# Mutating a nanobody against a DUF1934 domain-containing protein

The target is a DUF1934 domain-containing protein from Mycoplasmatota.

Target sequence: MRVKFSSLIKSPQSEDQKIAFESKLEKEEEISIDTQEPFTSYTFTNPENKGVLRIEIYNNKALLITEFSTIVLDKEQKHTIEYNTTYGQMFLESSLQLLSKTENEVNIHYSLYTLKGELVGQYFVVLEIEN

Starting nanobody: QVQLQESGGGLVQAGGSLRLSCAASAAISRPFLMGWYRQAPGKERAAAAAADIEGDTFAADSVKGRFTISRDNAKNTVYLQMNSLKPEDTAVYYCAADIVDILQRTYWGQGTQVTVSS

Co-folded model of the target and the binder:
């Protein structure tokens, strides 16, 4: 099983960027022990830096998990995101605009803000699943 | 393709000053964090100073009080004012810019030499 990952990135005073790659996918259907919510996990590697990405899709939320942060995206509320840097921990606020999932496609549109409300970026993530 | 444009290095006598600048290209996302690392001869690259998008600054203990970082968000540019320079400050200074996205990318400049003579 493989995934085609892409992210369109829009940020203030910068040109739009698009990142895309294809990778081997580990997809699992799971149930959260804590909340009993069903979710699908999508785990794959960025081929450029060998970094592992884990994306968990629930009915009304998503977790975007990397070694540097977990971005929590929730349809009903904003979340504070801890982002680790060489200079220490920094904090951002997430806002989810769209979360959709089909058998072969996941779409995640979200924004990140500073705690003072400055827009850091808008992100348009697509997973295309190839069986 | 040049993603970070550095300038301002050179040779200076001890006690002197230099100002470095680094501009992020519009071809990359607006960096959340921009700053400077330095690598002295025979040493590992180490963080020197950085500024975030809100203007909060960070500096290594070895440069506090002597180096001042500032950021111009309209130009996506950071400036490092280096005062009271010492021979120990001799290093290649690298601009670095952190992009916050799902991939957590860092862009690096080519480096600029700073040489402080006694």
């Amino acid at each position: 099983m493989r995934v085609k990952f892409s992210s369109l990135i829009k940020s203030p005073q910068s040109e739009d960027q698009k990142i895309a790659f294809e990778s081997k996918l580990e997809k699992e259907e799971e149930i959260s022990i804590d909340t009993q919510e069903p979710f699908t996990s999508y785990t794959f590697t960025n081929p450029e830096n060998k970094g592992v990405l884990r994306i968990e899709i629930y009915n009304n939320k998503a977790l975007l998990i990397t070694e540097f942060s977990t971005i929590v995206l929730d349809k009903e509320q904003k979340h504070t995101i801890e982002y680790n840097t060489t200079y220490g921990q920094m904090f951002l606020e997430s806002s989810l605009q769209l979360l959709s999932k089909t058998e072969n496609e996941v779409n995640i549109h979200y924004s990140l803000y500073t705690l003072k409300g400055e827009l850091v970026g808008q992100y348009f993530v697509v997973l295309e699943i190839e069986n | 393709q040049v993603q970070l444009q550095e300038s301002g290095g050179g040779l200076v006598q001890a006690g002197g000053s230099l100002r470095l600048s680094c501009a992020a290209s519009a071809a990359i996302s607006r960096p959340f964090l921009m700053g400077w690392y330095r690598q002295a001869p025979g040493k590992e690259r180490a963080a020197a100073a950085a500024a975030d998008i809100e203007g909060d600054t960070f500096a290594a203990d070895s440069v506090k009080g002597r180096f001042t970082i500032s950021r111009d968000n309209a130009k996506n540019t950071v400036y490092l004012q280096m005062n009271s320079l010492k021979p120990e400050d001799t290093a290649v200074y690298y601009c670095a810019a952190d992009i916050v996205d799902i991939l957590q990318r860092t862009y690096w400049g080519q480096g600029t030499q700073v040489t402080v003579s006694s």

All structures here, and all verdicts on whether a mutation strengthens, weakens or maintains binding, come from computation rather than measurement.

Step 1. The nanobody mutation D101->W, in CDR3, is predicted to be harmful. Aspartate lies against the target's I9 and Y123, and tryptophan also reaches F5, S7 and I19. However, CDR1 loses backbone hydrogen bonds to target S11, S14 and E15, suggesting that the bulky ring fits at another loop's expense. The starting design remains the baseline.

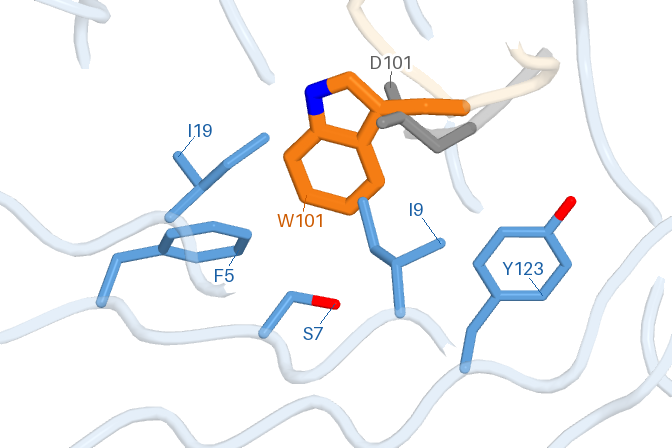
D101->W near target F5, S7, I9, I19 and Y123, with the old side chain gray, the new one orange and target residues blue. The close-ups each come from a single predicted structure, whose polar contacts are dashed; only those that persist from model to model count as bonds in the text.

Step 2. With Q104->I in CDR3, predicted affinity holds level. Glutamine hydrogen-bonds to target T66 and S69 and touches F68 and Y83, whereas isoleucine keeps only Y83. A new contact between binder V100 and target L112 may offset part of the loss. The baseline keeps glutamine.

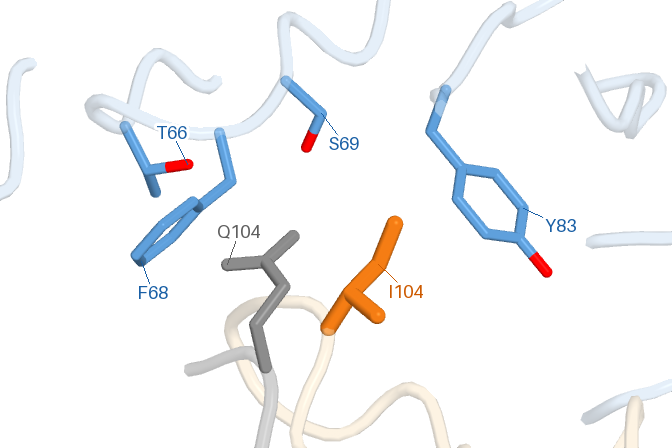
Q104->I beside target T66, F68, S69 and Y83.

Step 3. Predicted binding is weaker after F32->D in CDR1. Phenylalanine rests on a hydrophobic patch formed by the target's M90, L92 and V120, while aspartate only grazes V120. A short, charged side chain probably suits this surface poorly, and CDR1 again loses backbone hydrogen bonds. The mutation is dropped.

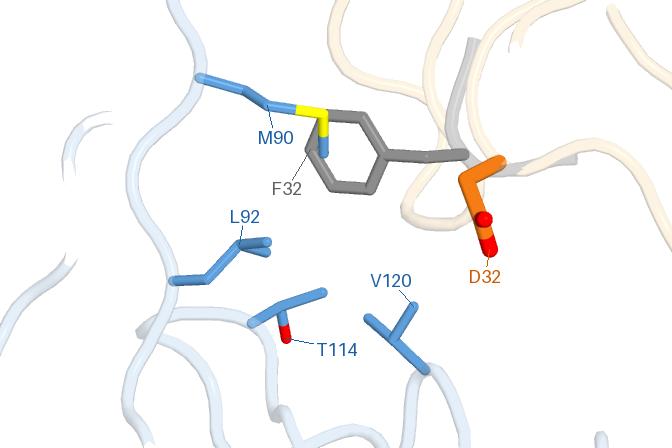
F32->D with target M90, L92, T114 and V120.

Step 4. V100->M in CDR3 is predicted to be harmless. Methionine preserves valine's contacts with target Y83 and L92 and its backbone hydrogen bond to Y123, and extends to L112 and V120. Covering more hydrophobic surface brings no clear advantage here, so valine stays.

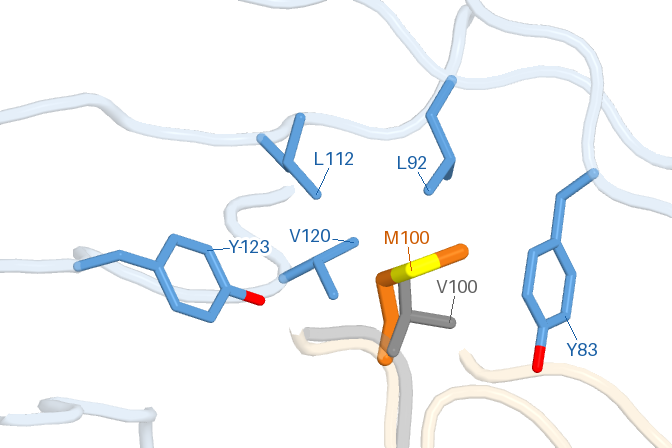
V100->M among target Y83, L92, L112, V120 and Y123.

Step 5. A26->P in CDR1 leaves predicted binding about the same. Both residues touch target E15 and hold it through a hydrogen bond between backbones, which may explain the tolerance. Binder W36 loses its backbone bond to target Y87 without evident cost. The baseline is unchanged.

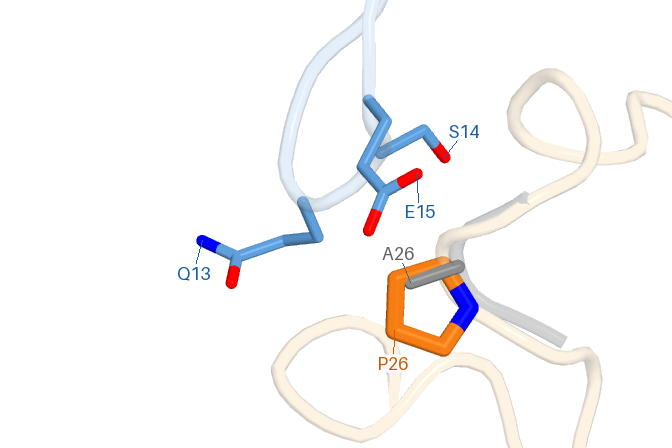
A26->P next to target Q13, S14 and E15.

Step 6. Predicted affinity falls with D52->Y in CDR2. Aspartate only brushes target M90, and tyrosine makes equally faint contact with Y87 and G88. Although binder E54 gains a salt bridge to target K116, binder L33 leaves target M90, and backbone bonds to target S11 and Y87 disappear. The larger ring may unsettle its neighbors, and it is discarded.

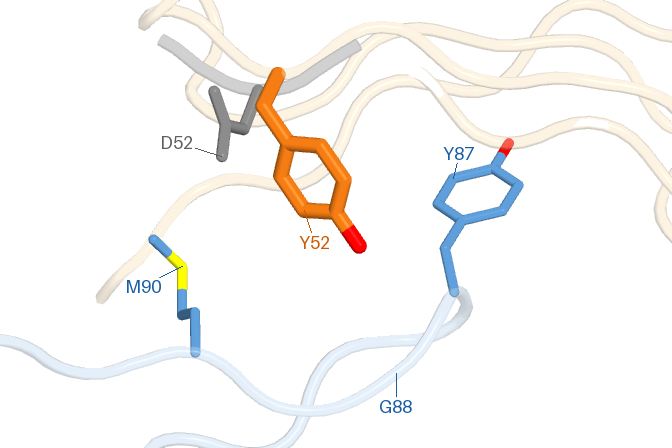
D52->Y near target Y87, G88 and M90.

Step 7. R105->Y in CDR3 makes little difference to predicted affinity. Tyrosine stays against target I19 and exchanges arginine's hydrogen bond to Q17 for bonds to N46 and E48. Both side chains combine a nonpolar stretch with a polar tip, which may make the trade even. Arginine is retained.

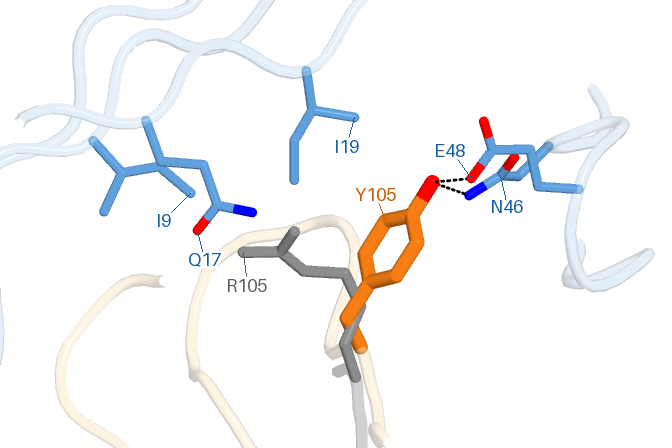
R105->Y with target I9, Q17, I19, N46 and E48.

Step 8. Predicted affinity rises with S29->P in CDR1. Serine's hydrogen bonds to target Q17 give way to proline's close contact with I9 and Q17. The ring offers nonpolar surface and restricts the backbone, plausibly steadying the loop in a useful shape. This design becomes the baseline.

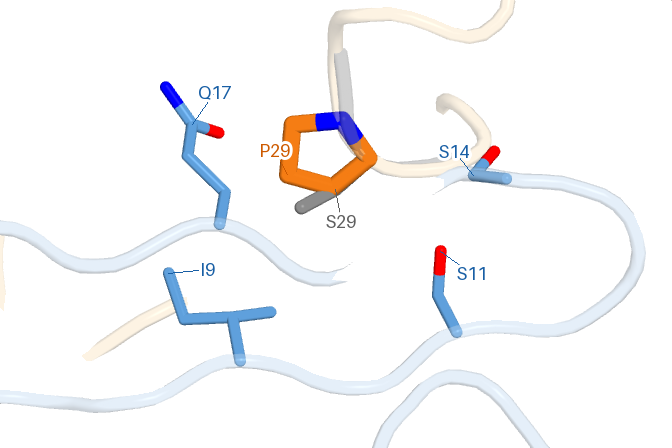
S29->P beside target I9, S11, S14 and Q17.

Step 9. A50->P in CDR2 is predicted to be harmful. Alanine sits against target Y87, which proline scarcely reaches. Binder Y37 and A51 pick up contacts with that tyrosine, but CDR1 loses backbone bonds to target S14 and E15, and binder P29 leaves target I9. Proline may distort the backbone here enough to shift the whole nanobody, and alanine stays.

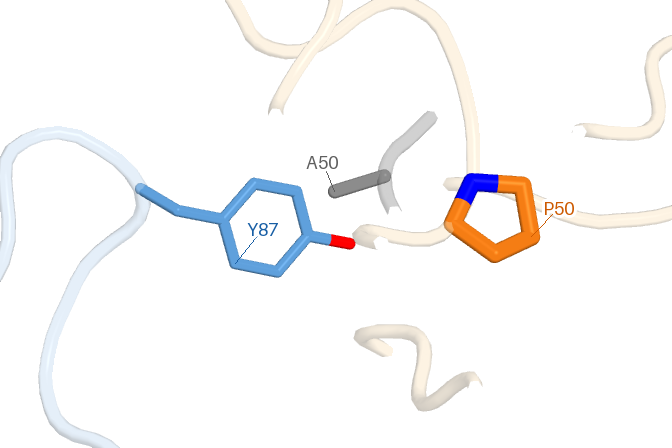
A50->P at target Y87, with the old binder laid onto the new pose.

Step 10. After V100->I in CDR3, predicted binding is essentially unchanged. Isoleucine reproduces valine's contacts with target Y83 and L92 and the backbone bond to Y123. As with methionine, the extra size seems tolerated but unrewarded, and the baseline stands.

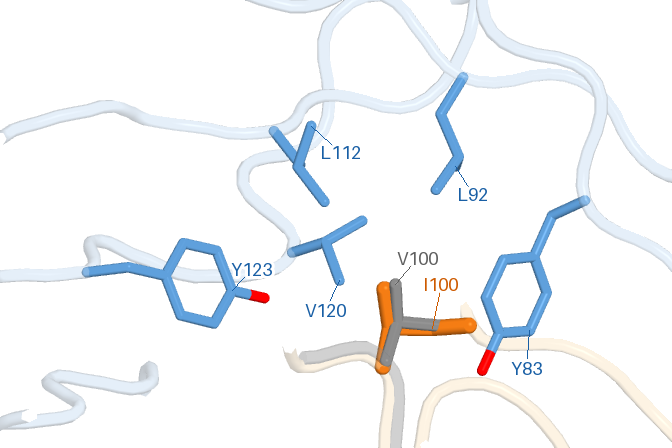
V100->I among target Y83, L92, L112, V120 and Y123.

Step 11. P29->L in CDR1 makes predicted binding weaker. Leucine touches target I9 and Q17 just as proline does, yet binder R30 loses its backbone bond to target S11, and binder I53 parts from target T114 and V120. This suggests that proline's value lies in its compact, constrained shape more than in hydrophobicity alone. Proline is kept.

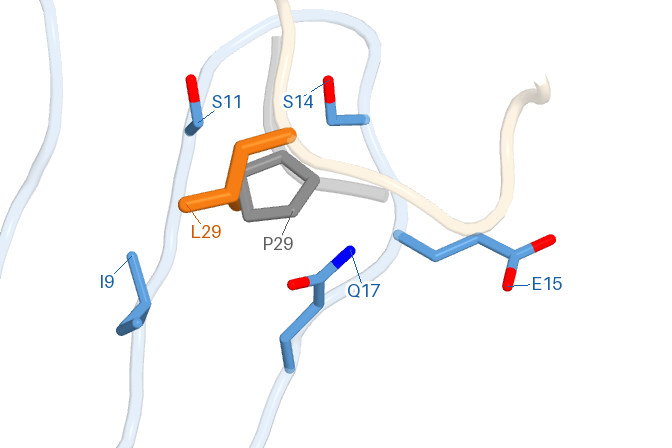
P29->L near target I9, S11, S14, E15 and Q17.

Step 12. The CDR1 mutation F32->Y is predicted to be harmless. Tyrosine holds on to target M90 and L92 but gives up Y83 and V120, while binder Q104 gains a hydrogen bond to target T66. Set against the aspartate of step 3, this suggests that the aromatic ring is the useful feature. The baseline keeps phenylalanine.

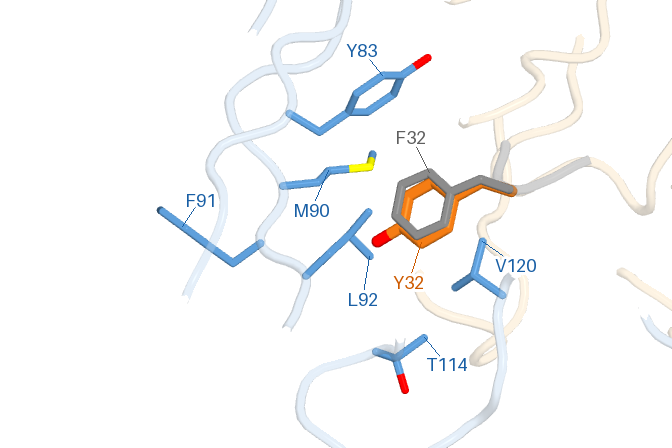
F32->Y with target Y83, M90, L92 and V120.

Step 13. With D101->G in CDR3, predicted binding is stronger. Aspartate lies against target I9 and Y123, whereas glycine only skims I71, Y83, Y110, L112 and Y123. Binder L103 loses target L53, but binder I102 gains a backbone hydrogen bond to target Y110, and binder R105 forms a salt bridge with target E48. Since tryptophan fared poorly here, removing charge is unlikely to be the whole explanation; glycine's small size and flexibility probably let the loop settle. The mutation joins P29 in the baseline.

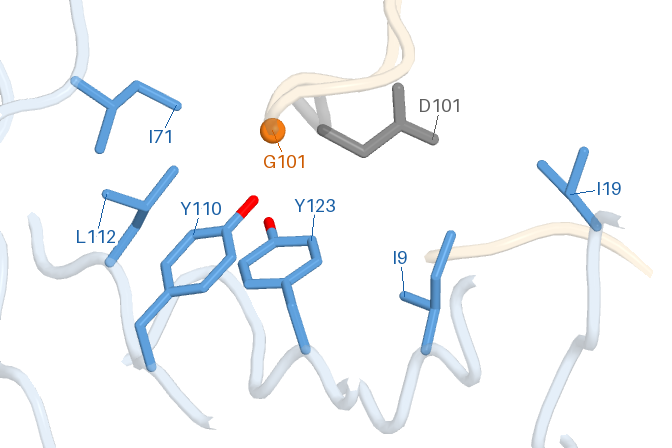
D101->G among target I9, I19, I71, Y110, L112 and Y123.

Step 14. Predicted affinity falls with L103->F in CDR3. Leucine touches target F5 and I19, and phenylalanine adds F21, N46 and L53. Meanwhile binder I102 loses target I55, and binder R105 loses target I19. The ring seems to win its contacts by displacing its neighbors, so leucine remains.

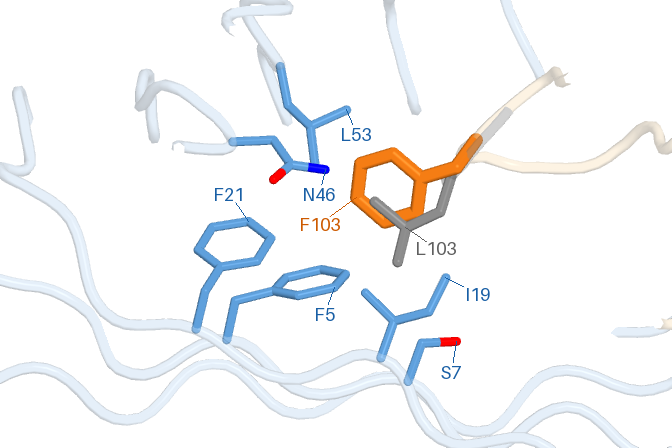
L103->F beside target F5, I19, F21, N46 and L53.

Step 15. F32->Y, now on the baseline containing G101, leaves predicted affinity steady. Both rings meet target M90 and L92, and this time tyrosine adds V120. That contact was lost in step 12 with equally little effect, so it appears to be secondary. Phenylalanine stays.

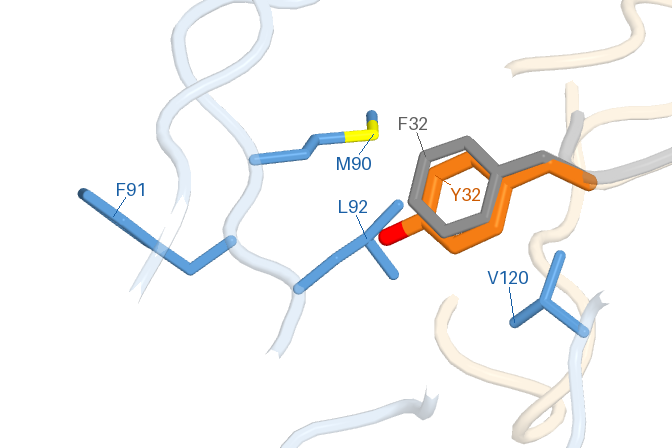
F32->Y near target M90, F91, L92 and V120.

Step 16. I53->S in CDR2 is predicted to be harmless. Isoleucine leans on target E118 and V120, while serine makes only glancing contact with T114 and E118. Binder F32 picks up target V120, perhaps compensating. The mutation is not carried forward.

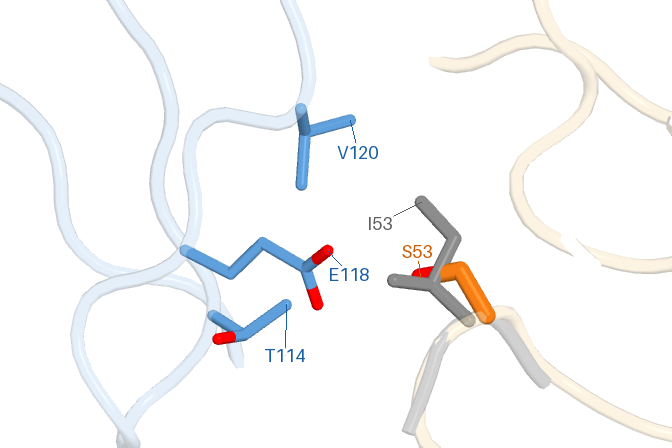
I53->S with target T114, E118 and V120.

The best design is the baseline from step 13, which carries S29->P and D101->G. Its predicted binding is far stronger than that of the starting nanobody, and its interface is modelled with confidence.

Final sequence: QVQLQESGGGLVQAGGSLRLSCAASAAIPRPFLMGWYRQAPGKERAAAAAADIEGDTFAADSVKGRFTISRDNAKNTVYLQMNSLKPEDTAVYYCAADIVGILQRTYWGQGTQVTVSS

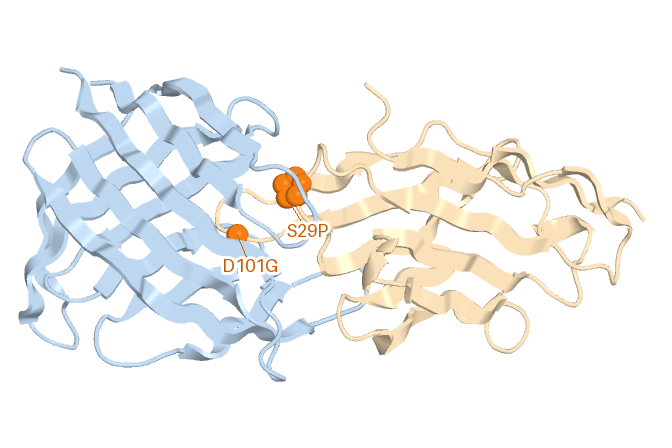
The final complex, with the target pale blue, the binder pale orange and the side chains that differ from the start as orange spheres.

Against this target, the predictions favor a CDR3 that pairs moderately sized hydrophobic side chains with glycine at 101. Binder I102 and L103 cover the target strand residues F5, I19, L53, I55 and L64, and binder position 100 accepts valine, isoleucine or methionine against target Y83 and L92. Binder Q104 and R105 add polar contacts, though each tolerates the replacement tried.

In CDR1, the predictions favor proline at 29, an aromatic ring at 32 against target M90 and L92, and intact backbone hydrogen bonds to target S11, S14 and E15. On another side of the interface, binder A47, A50 and F58 meet target Y87.

They disfavor large rings at binder positions 52, 101 and 103, aspartate at 32, proline at 50 and leucine in place of P29. Each of these costs contacts elsewhere in the model, so a mutation is best judged by what happens across the whole interface.